The target is a bacterial antibiotic biosynthesis monooxygenase.

Target sequence: MIVVAGEIDIDPAHRDGAVAAAVRMMEATRGEPGCISYAFSADLAEPGRFRIFEEWESQQALDAHFAAPHMAAFQRAVAGFGVRRIAIQRYEVSSVGPVR

Starting minibinder sequence: YNPNSPLGREIMRLERQLHALQRQVAGYQQQFLEALIEHGRAQREGKPANEKRKAELKKLIQKIIKITEGLPVKIQAIQKKLAKVRKKAQ

Here is the predicted structure of the unmutated complex.
């Protein structure tokens, strides 16, 4: 299992456009084979900050996600949002279980 | 399937082609992200010396978007061939 998680900072003036693009991206991505979960979350205090958390069954599923038609559409939208910082990492997960 | 059979070898060949294209897309996405960050930094700095670099980065960003728009069609074509060959190899 692969986890992708991190933050993206954009120009706050483009927040509403980013929210709309993120919603469309989440809707399309959640239908992909091997997508366990996929979420963008807007920061409540910092209007240009977004968090992402993704769970994928395999590296192959994640690689296919990068090549999806909706990824190209998302890249086109993101190019206009004044990206300031991207700090996103990939994690190989050895086990998943209750917090207990 | 039998990986040493003719159909098995065709599946493996198509999988290699698919994975190579997917890696190519991932490489372009990395360049895209790096260009976005650098362009944003140059824009926030607002120095006149940055204007040429900003224009070059914007051009690169648009070029990468065009390249990655066409790759999903190629990948889908290979995935369709794989589905057909895998069905025959059952």
């Amino acid at each position: 299992m692969i986890v992708v998680a991190g933050e993206i900072d954009i120009d706050p003036a483009h927040r509403d456009g980013a929210v709309a693009a993120a919603v469309r991206m989440m809707e399309a991505t959640r239908g992909e084979p091997g997508c366990i979960s996929y979420a963008f979350s807007a920061d409540l205090a910092e209007p240009g900050r977004f968090r992402i958390f993704e769970e994928w069954e395999s590296q192959q599923a994640l690689d296919a996600h990068f090549a999806a038609p909706h990824m190209a559409a998302f890249q086109r939208a993101v190019a206009g949002f004044g990206v300031r910082r991207i700090a996103i990492q990939r994690y190989e997960v050895s086990s998943v279980g209750p917090v207990r | 399937y039998n990986p040493n059979s003719p159909l098995g070898r065709e599946i493996m060949r198509l999988e290699r082609q698919l994975h190579a294209l997917q890696r190519q897309v991932a490489g372009y996405q990395q360049q895209f992200l790096e260009a976005l960050i650098e362009h944003g930094r140059a824009q926030r700095e607002g120095k006149p010396a940055n204007e040429k670099r900003k224009a070059e980065l914007k051009k690169l960003i648009q070029k990468i978007i065009k390249i990655t728009e066409g790759l999903p069609v190629k990948i889908q074509a290979i995935q369709k061939k794989l589905a057909k060959v895998r069905k025959k190899a059952q």

All structures and effects on binding described here are computed predictions, not measurements.

## Variant 1: Gln29 to His

What happens when Gln29, on the binder's first helix, becomes His?

Result: The mutation is expected to help binding. Gln29 hydrogen-bonds to the backbone of target Phe66 and rests against Phe66 and Gln75. His29 stays against Phe66, adds contact with target Met71 and hydrogen-bonds to Gln75 instead. A flat, polar ring may suit this mix of oily and polar neighbours. This variant becomes the working design.

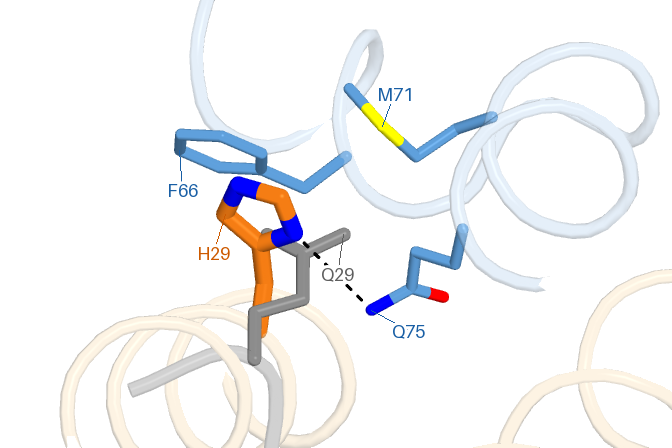
Gln29 to His, with the old side chain in gray, the new one in orange, and target Phe66, Met71 and Gln75 in blue. The close-ups each come from a single predicted structure, whose polar contacts are dashed; the text counts only contacts that most of the models share.

## Variant 2: Phe32 to Met

How does the working design respond to Phe32 to Met, a turn further along the helix?

Result: This change is expected to hurt badly. Phe32 lies against target Gln75 and Ala79, whereas with Met the binder cannot be placed reliably on the target. A flexible chain is probably a poor substitute for the broad, rigid ring, even though both are hydrophobic. Phe32 stays.

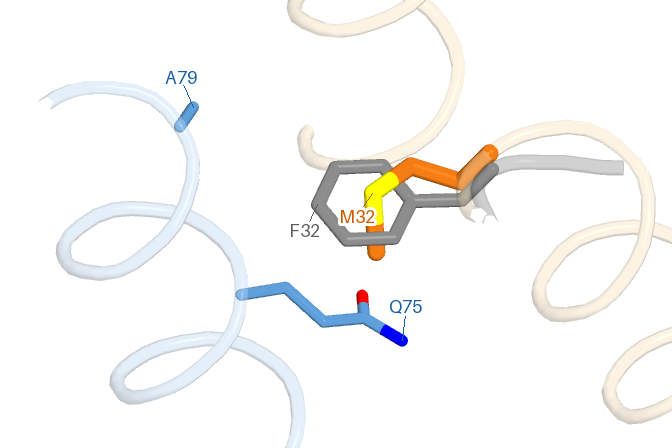
Phe32 to Met, beside target Gln75 and Ala79.

## Variant 3: Leu36 to Arg

What does Leu36 to Arg do on the binder's first helix?

Result: Arg is expected to hurt binding severely, so Leu36 remains. The leucine sits against target Val83 and Ile86, and the variant yields no dependable model of the complex. A long, charged side chain is likely a mismatch for this hydrophobic patch.

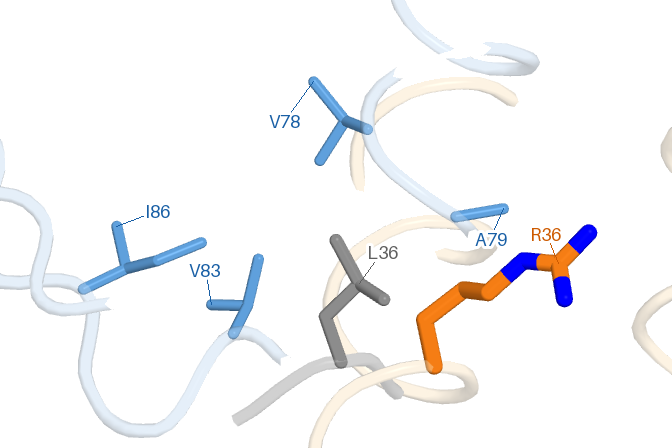
Leu36 to Arg, with target Val78, Ala79, Val83 and Ile86.

## Variant 4: Arg23 to Lys

Does Arg23 to Lys, earlier in the same helix, make a difference?

Result: Predicted binding is about the same. Both side chains are positive, and each only grazes target Asp63, which may be why they are interchangeable. The working design keeps Arg23.

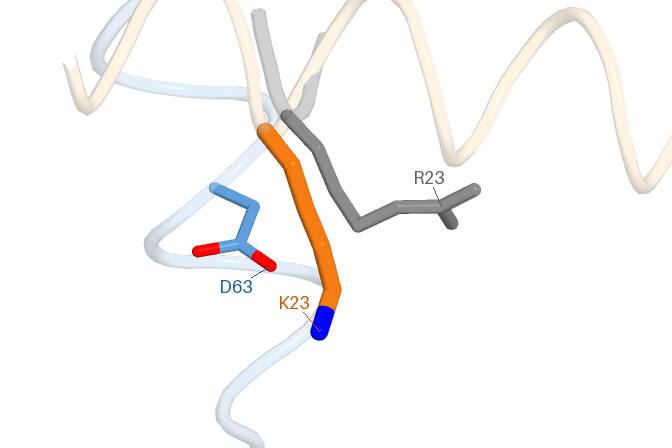
Arg23 to Lys, near target Asp63.

## Variant 5: Glu69 to Ile

On the binder's second helix, what follows from Glu69 to Ile?

Result: The swap is expected to hurt. Glu69 forms a salt bridge with target Arg76, while Ile only brushes Ala72 and Arg76. The design seems to give up a charge pair for very little packing, and Glu69 is retained.

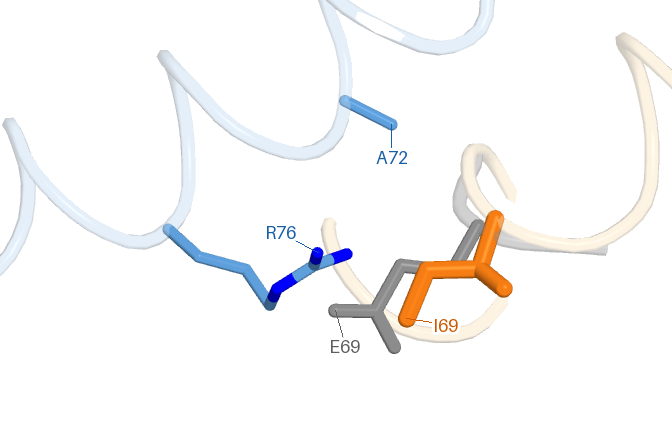
Glu69 to Ile, with target Ala72 and Arg76.

## Variant 6: Asn50 to His

What is the effect of Asn50 to His, early in the second helix?

Result: It is expected neither to help nor to hurt. Neither Asn nor His makes lasting contact with the target, so the new ring presumably has nothing to engage. Asn50 stays.

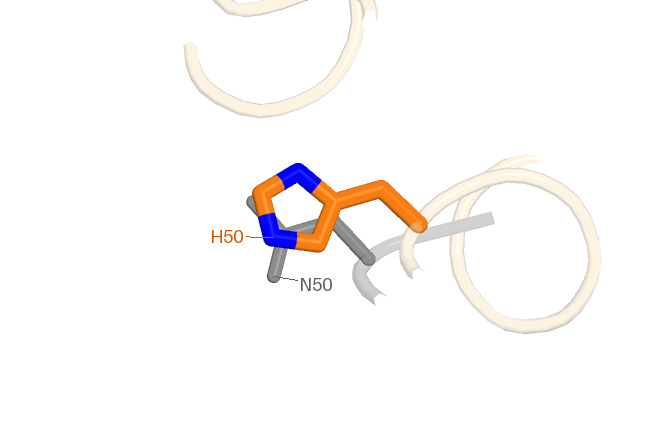
Asn50 to His, with no target residue close enough to draw.

## Variant 7: Lys84 to Ala

How does Lys84 to Ala, toward the binder's C-terminus, fare?

Result: Essentially no change in binding is expected. The mutation removes a long, positive side chain, but this position has no consistent partner on the target before or after. The working design is unchanged.

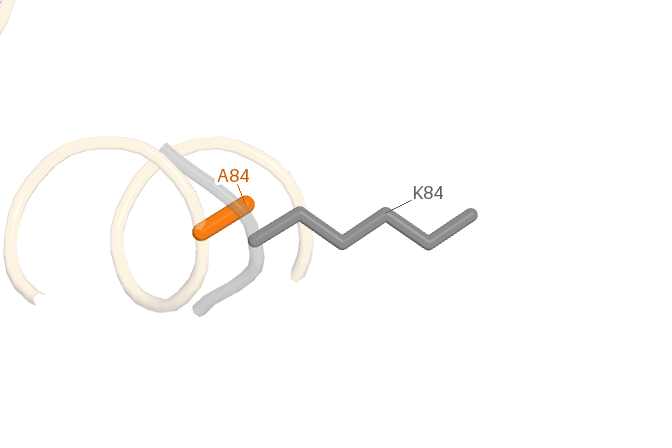
Binder Lys84 to Ala, with no target residue within drawing range.

## Variant 8: Phe32 to Gln

What if the binder's Phe32 becomes Gln?

Result: Gln is expected to hurt a great deal and is not carried forward. In place of a ring resting on target Gln75 and Ala79, it offers a flexible polar chain, and the binder's position becomes uncertain. Together with the Met result, this suggests that shape matters here as well as hydrophobicity.

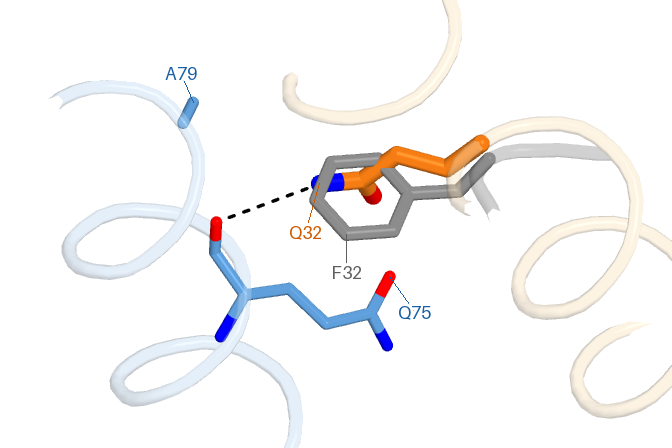
Phe32 to Gln, next to target Gln75 and Ala79.

## Variant 9: Gly40 to Met

What comes of adding a side chain to the first helix with Gly40 to Met?

Result: The expected effect is neutral. Gly40 scarcely reaches target Val83, while Met settles against both Val83 and Arg84. However, binder Leu36 loses its own contact with Val83, so the gain and loss may cancel. Gly40 is kept.

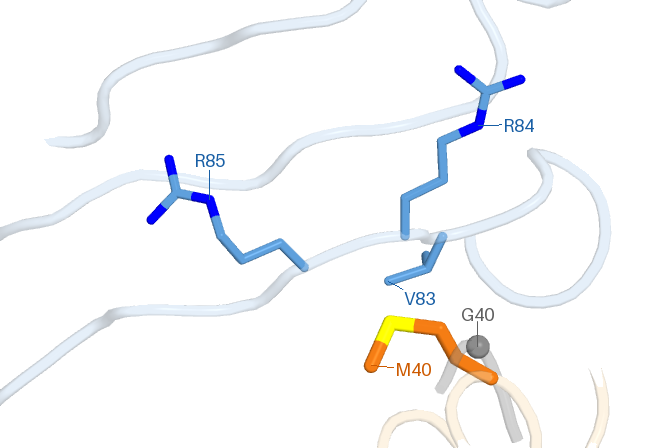
Gly40 to Met, with target Val83, Arg84 and Arg85.

## Variant 10: Glu69 to Leu

How does Glu69 to Leu compare with the working design?

Result: Leu is expected to hurt binding. It leans on target Ala72, but the salt bridge to Arg76 is gone, and binder Pro72 loses contact with target Pro69. As with Ile, nonpolar contact apparently does not repay the lost charge pair. Glu69 remains.

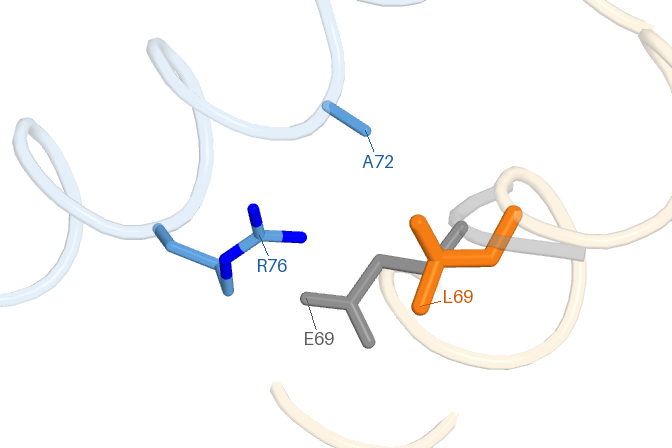
Glu69 to Leu, beside target Ala72 and Arg76.

## Variant 11: Phe32 to Ser

What does the model predict for Phe32 to Ser in the binder?

Result: This mutation is expected to hurt sharply and is set aside. No trustworthy bound arrangement emerges, so there are no new contacts to inspect. Small, polar Ser probably cannot cover the surface that Phe occupies on target Gln75 and Ala79.

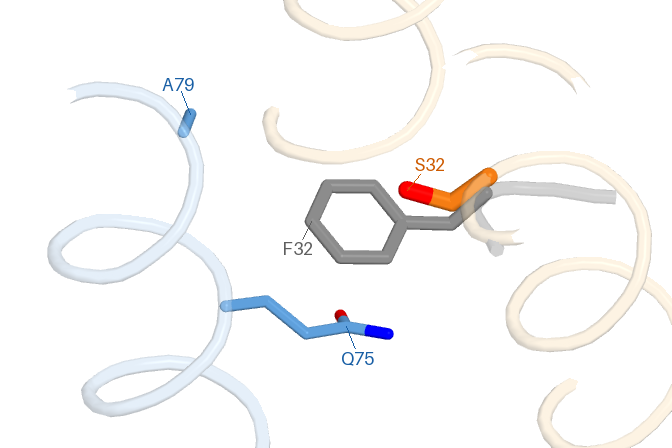
Phe32 to Ser, with target Gln75 and Ala79.

## Variant 12: Phe32 to His

At the same position, what happens with Phe32 to His?

Result: His, too, is expected to hurt greatly. Although it is aromatic, the complex can no longer be modelled with confidence. Its ring is smaller and more polar than that of Phe, suggesting that target Gln75 and Ala79 favor a large, flat, nonpolar face. Phe32 stays.

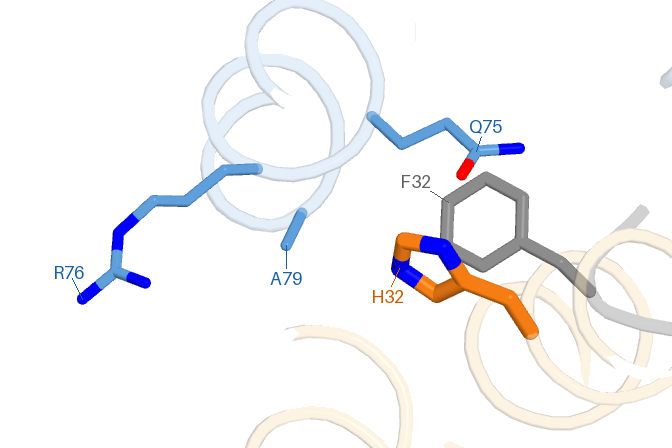
Phe32 to His, near target Gln75, Arg76 and Ala79.

## Variant 13: Ile37 to Asp

How does Ile37 to Asp, on the binder's first helix, affect the design?

Result: Asp is expected to help substantially. Ile37 simply rests against target Ile86, which lies in a strand. Asp37 keeps that contact and adds a hydrogen bond to the Ile86 backbone, while binder His29 gains packing against target Gln75. A carboxylate can accept a hydrogen bond from an exposed backbone NH, which plausibly explains why a charged residue suits a spot beside a hydrophobic one. The working design now carries His29 and Asp37.

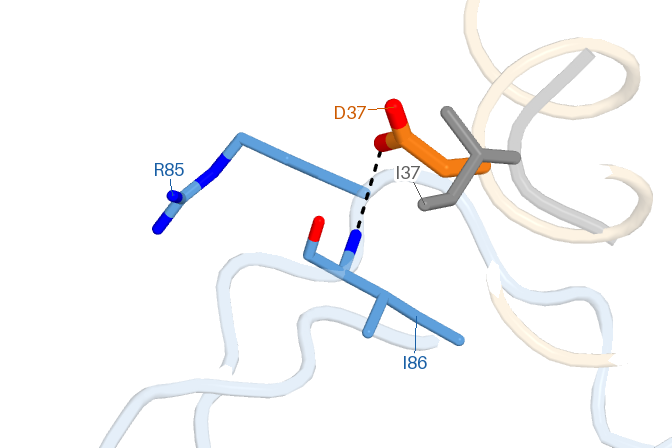
Ile37 to Asp, with target Arg85 and Ile86.

## Variant 14: Pro72 to Val

What happens when Pro72, in the binder's second helix, becomes Val?

Result: The change is expected to help. In the working design Pro72 touches target Pro69, and Val reaches Ala67 as well. Elsewhere, binder Val25 loses contact with target Phe66, and target Gln75 loses its packing with His29 and its hydrogen bond with binder Thr68. The contacts alone therefore do not explain the gain, though replacing proline may ease strain in the helix. Val72 joins His29 and Asp37 in the working design.

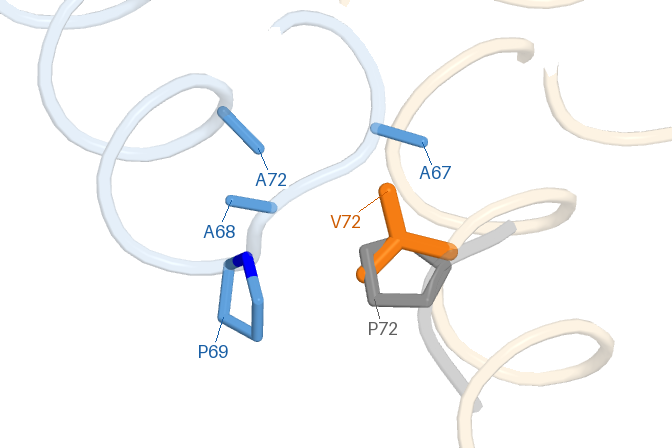
Pro72 to Val, with target Ala67, Ala68, Pro69 and Ala72.

## Variant 15: Val25 to Ala

What does Val25 to Ala do on the first helix?

Result: Binding is expected to hold about level. Ala keeps the contact that Val makes with target Ala67, and binder Ala26, Ile65 and Thr68 pick up contacts with target Asp63, Gln75 and Ala72, respectively. Extra contacts evidently need not mean a better design. Val25 is retained.

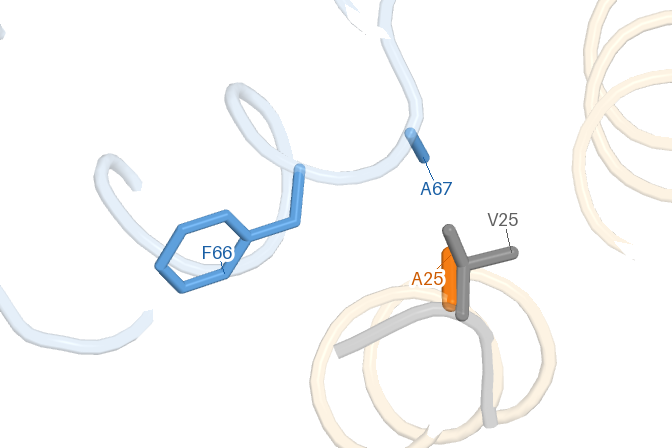
Val25 to Ala, beside target Phe66 and Ala67.

## Variant 16: His29 to Val

How does the binder fare with His29 to Val?

Result: Val is expected to make little difference, and His29 stays. Val still lies against target Phe66 but gives up the Met71 contact and the hydrogen bond to Gln75. The contacts do not show why this costs so little; perhaps covering Phe66 is enough in this version of the design.

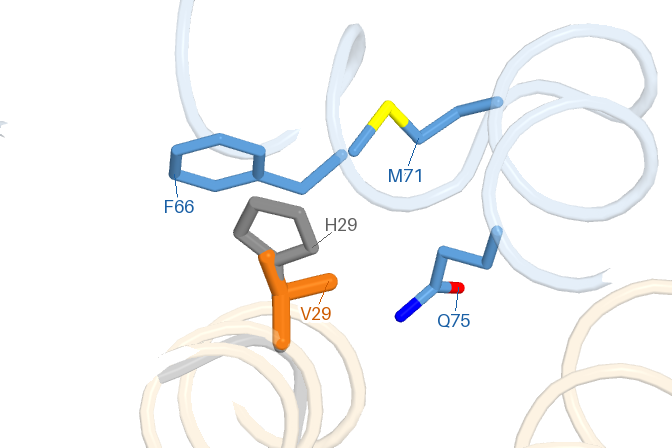
His29 to Val, with target Phe66, Met71 and Gln75.

## What the target wants

The best design overall combines Gln29 to His, Ile37 to Asp and Pro72 to Val, which together are expected to help binding greatly relative to the start.

Final sequence: YNPNSPLGREIMRLERQLHALQRQVAGYHQQFLEALDEHGRAQREGKPANEKRKAELKKLIQKIIKITEGLVVKIQAIQKKLAKVRKKAQ

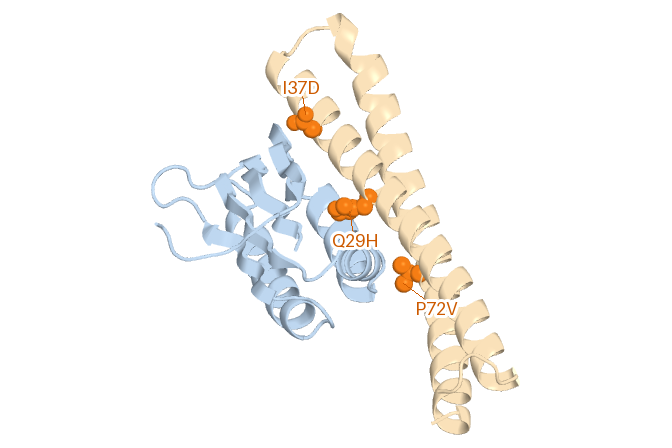
The whole final complex, with the target in pale blue, the binder in pale orange and the side chains that differ from the start as orange spheres.

On the binder's first helix, the predictions favor the large, nonpolar ring of Phe32 against target Gln75, hydrophobic Leu36 against target Val83 and Ile86, and a hydrogen-bond acceptor, Asp37, at the Ile86 backbone. Position 29 covers target Phe66, where His is favored over Gln, and Val does about as well as His in the final background. On the second helix, they favor acidic Glu69 opposite target Arg76, and Val over Pro at position 72, against target Ala67 and Pro69.

The predictions argue against Met, Gln, Ser or His at binder position 32, Arg at 36, and trading the salt bridge at 69 for Ile or Leu. They are largely indifferent to the mutations tried at binder positions 23, 25, 40, 50 and 84.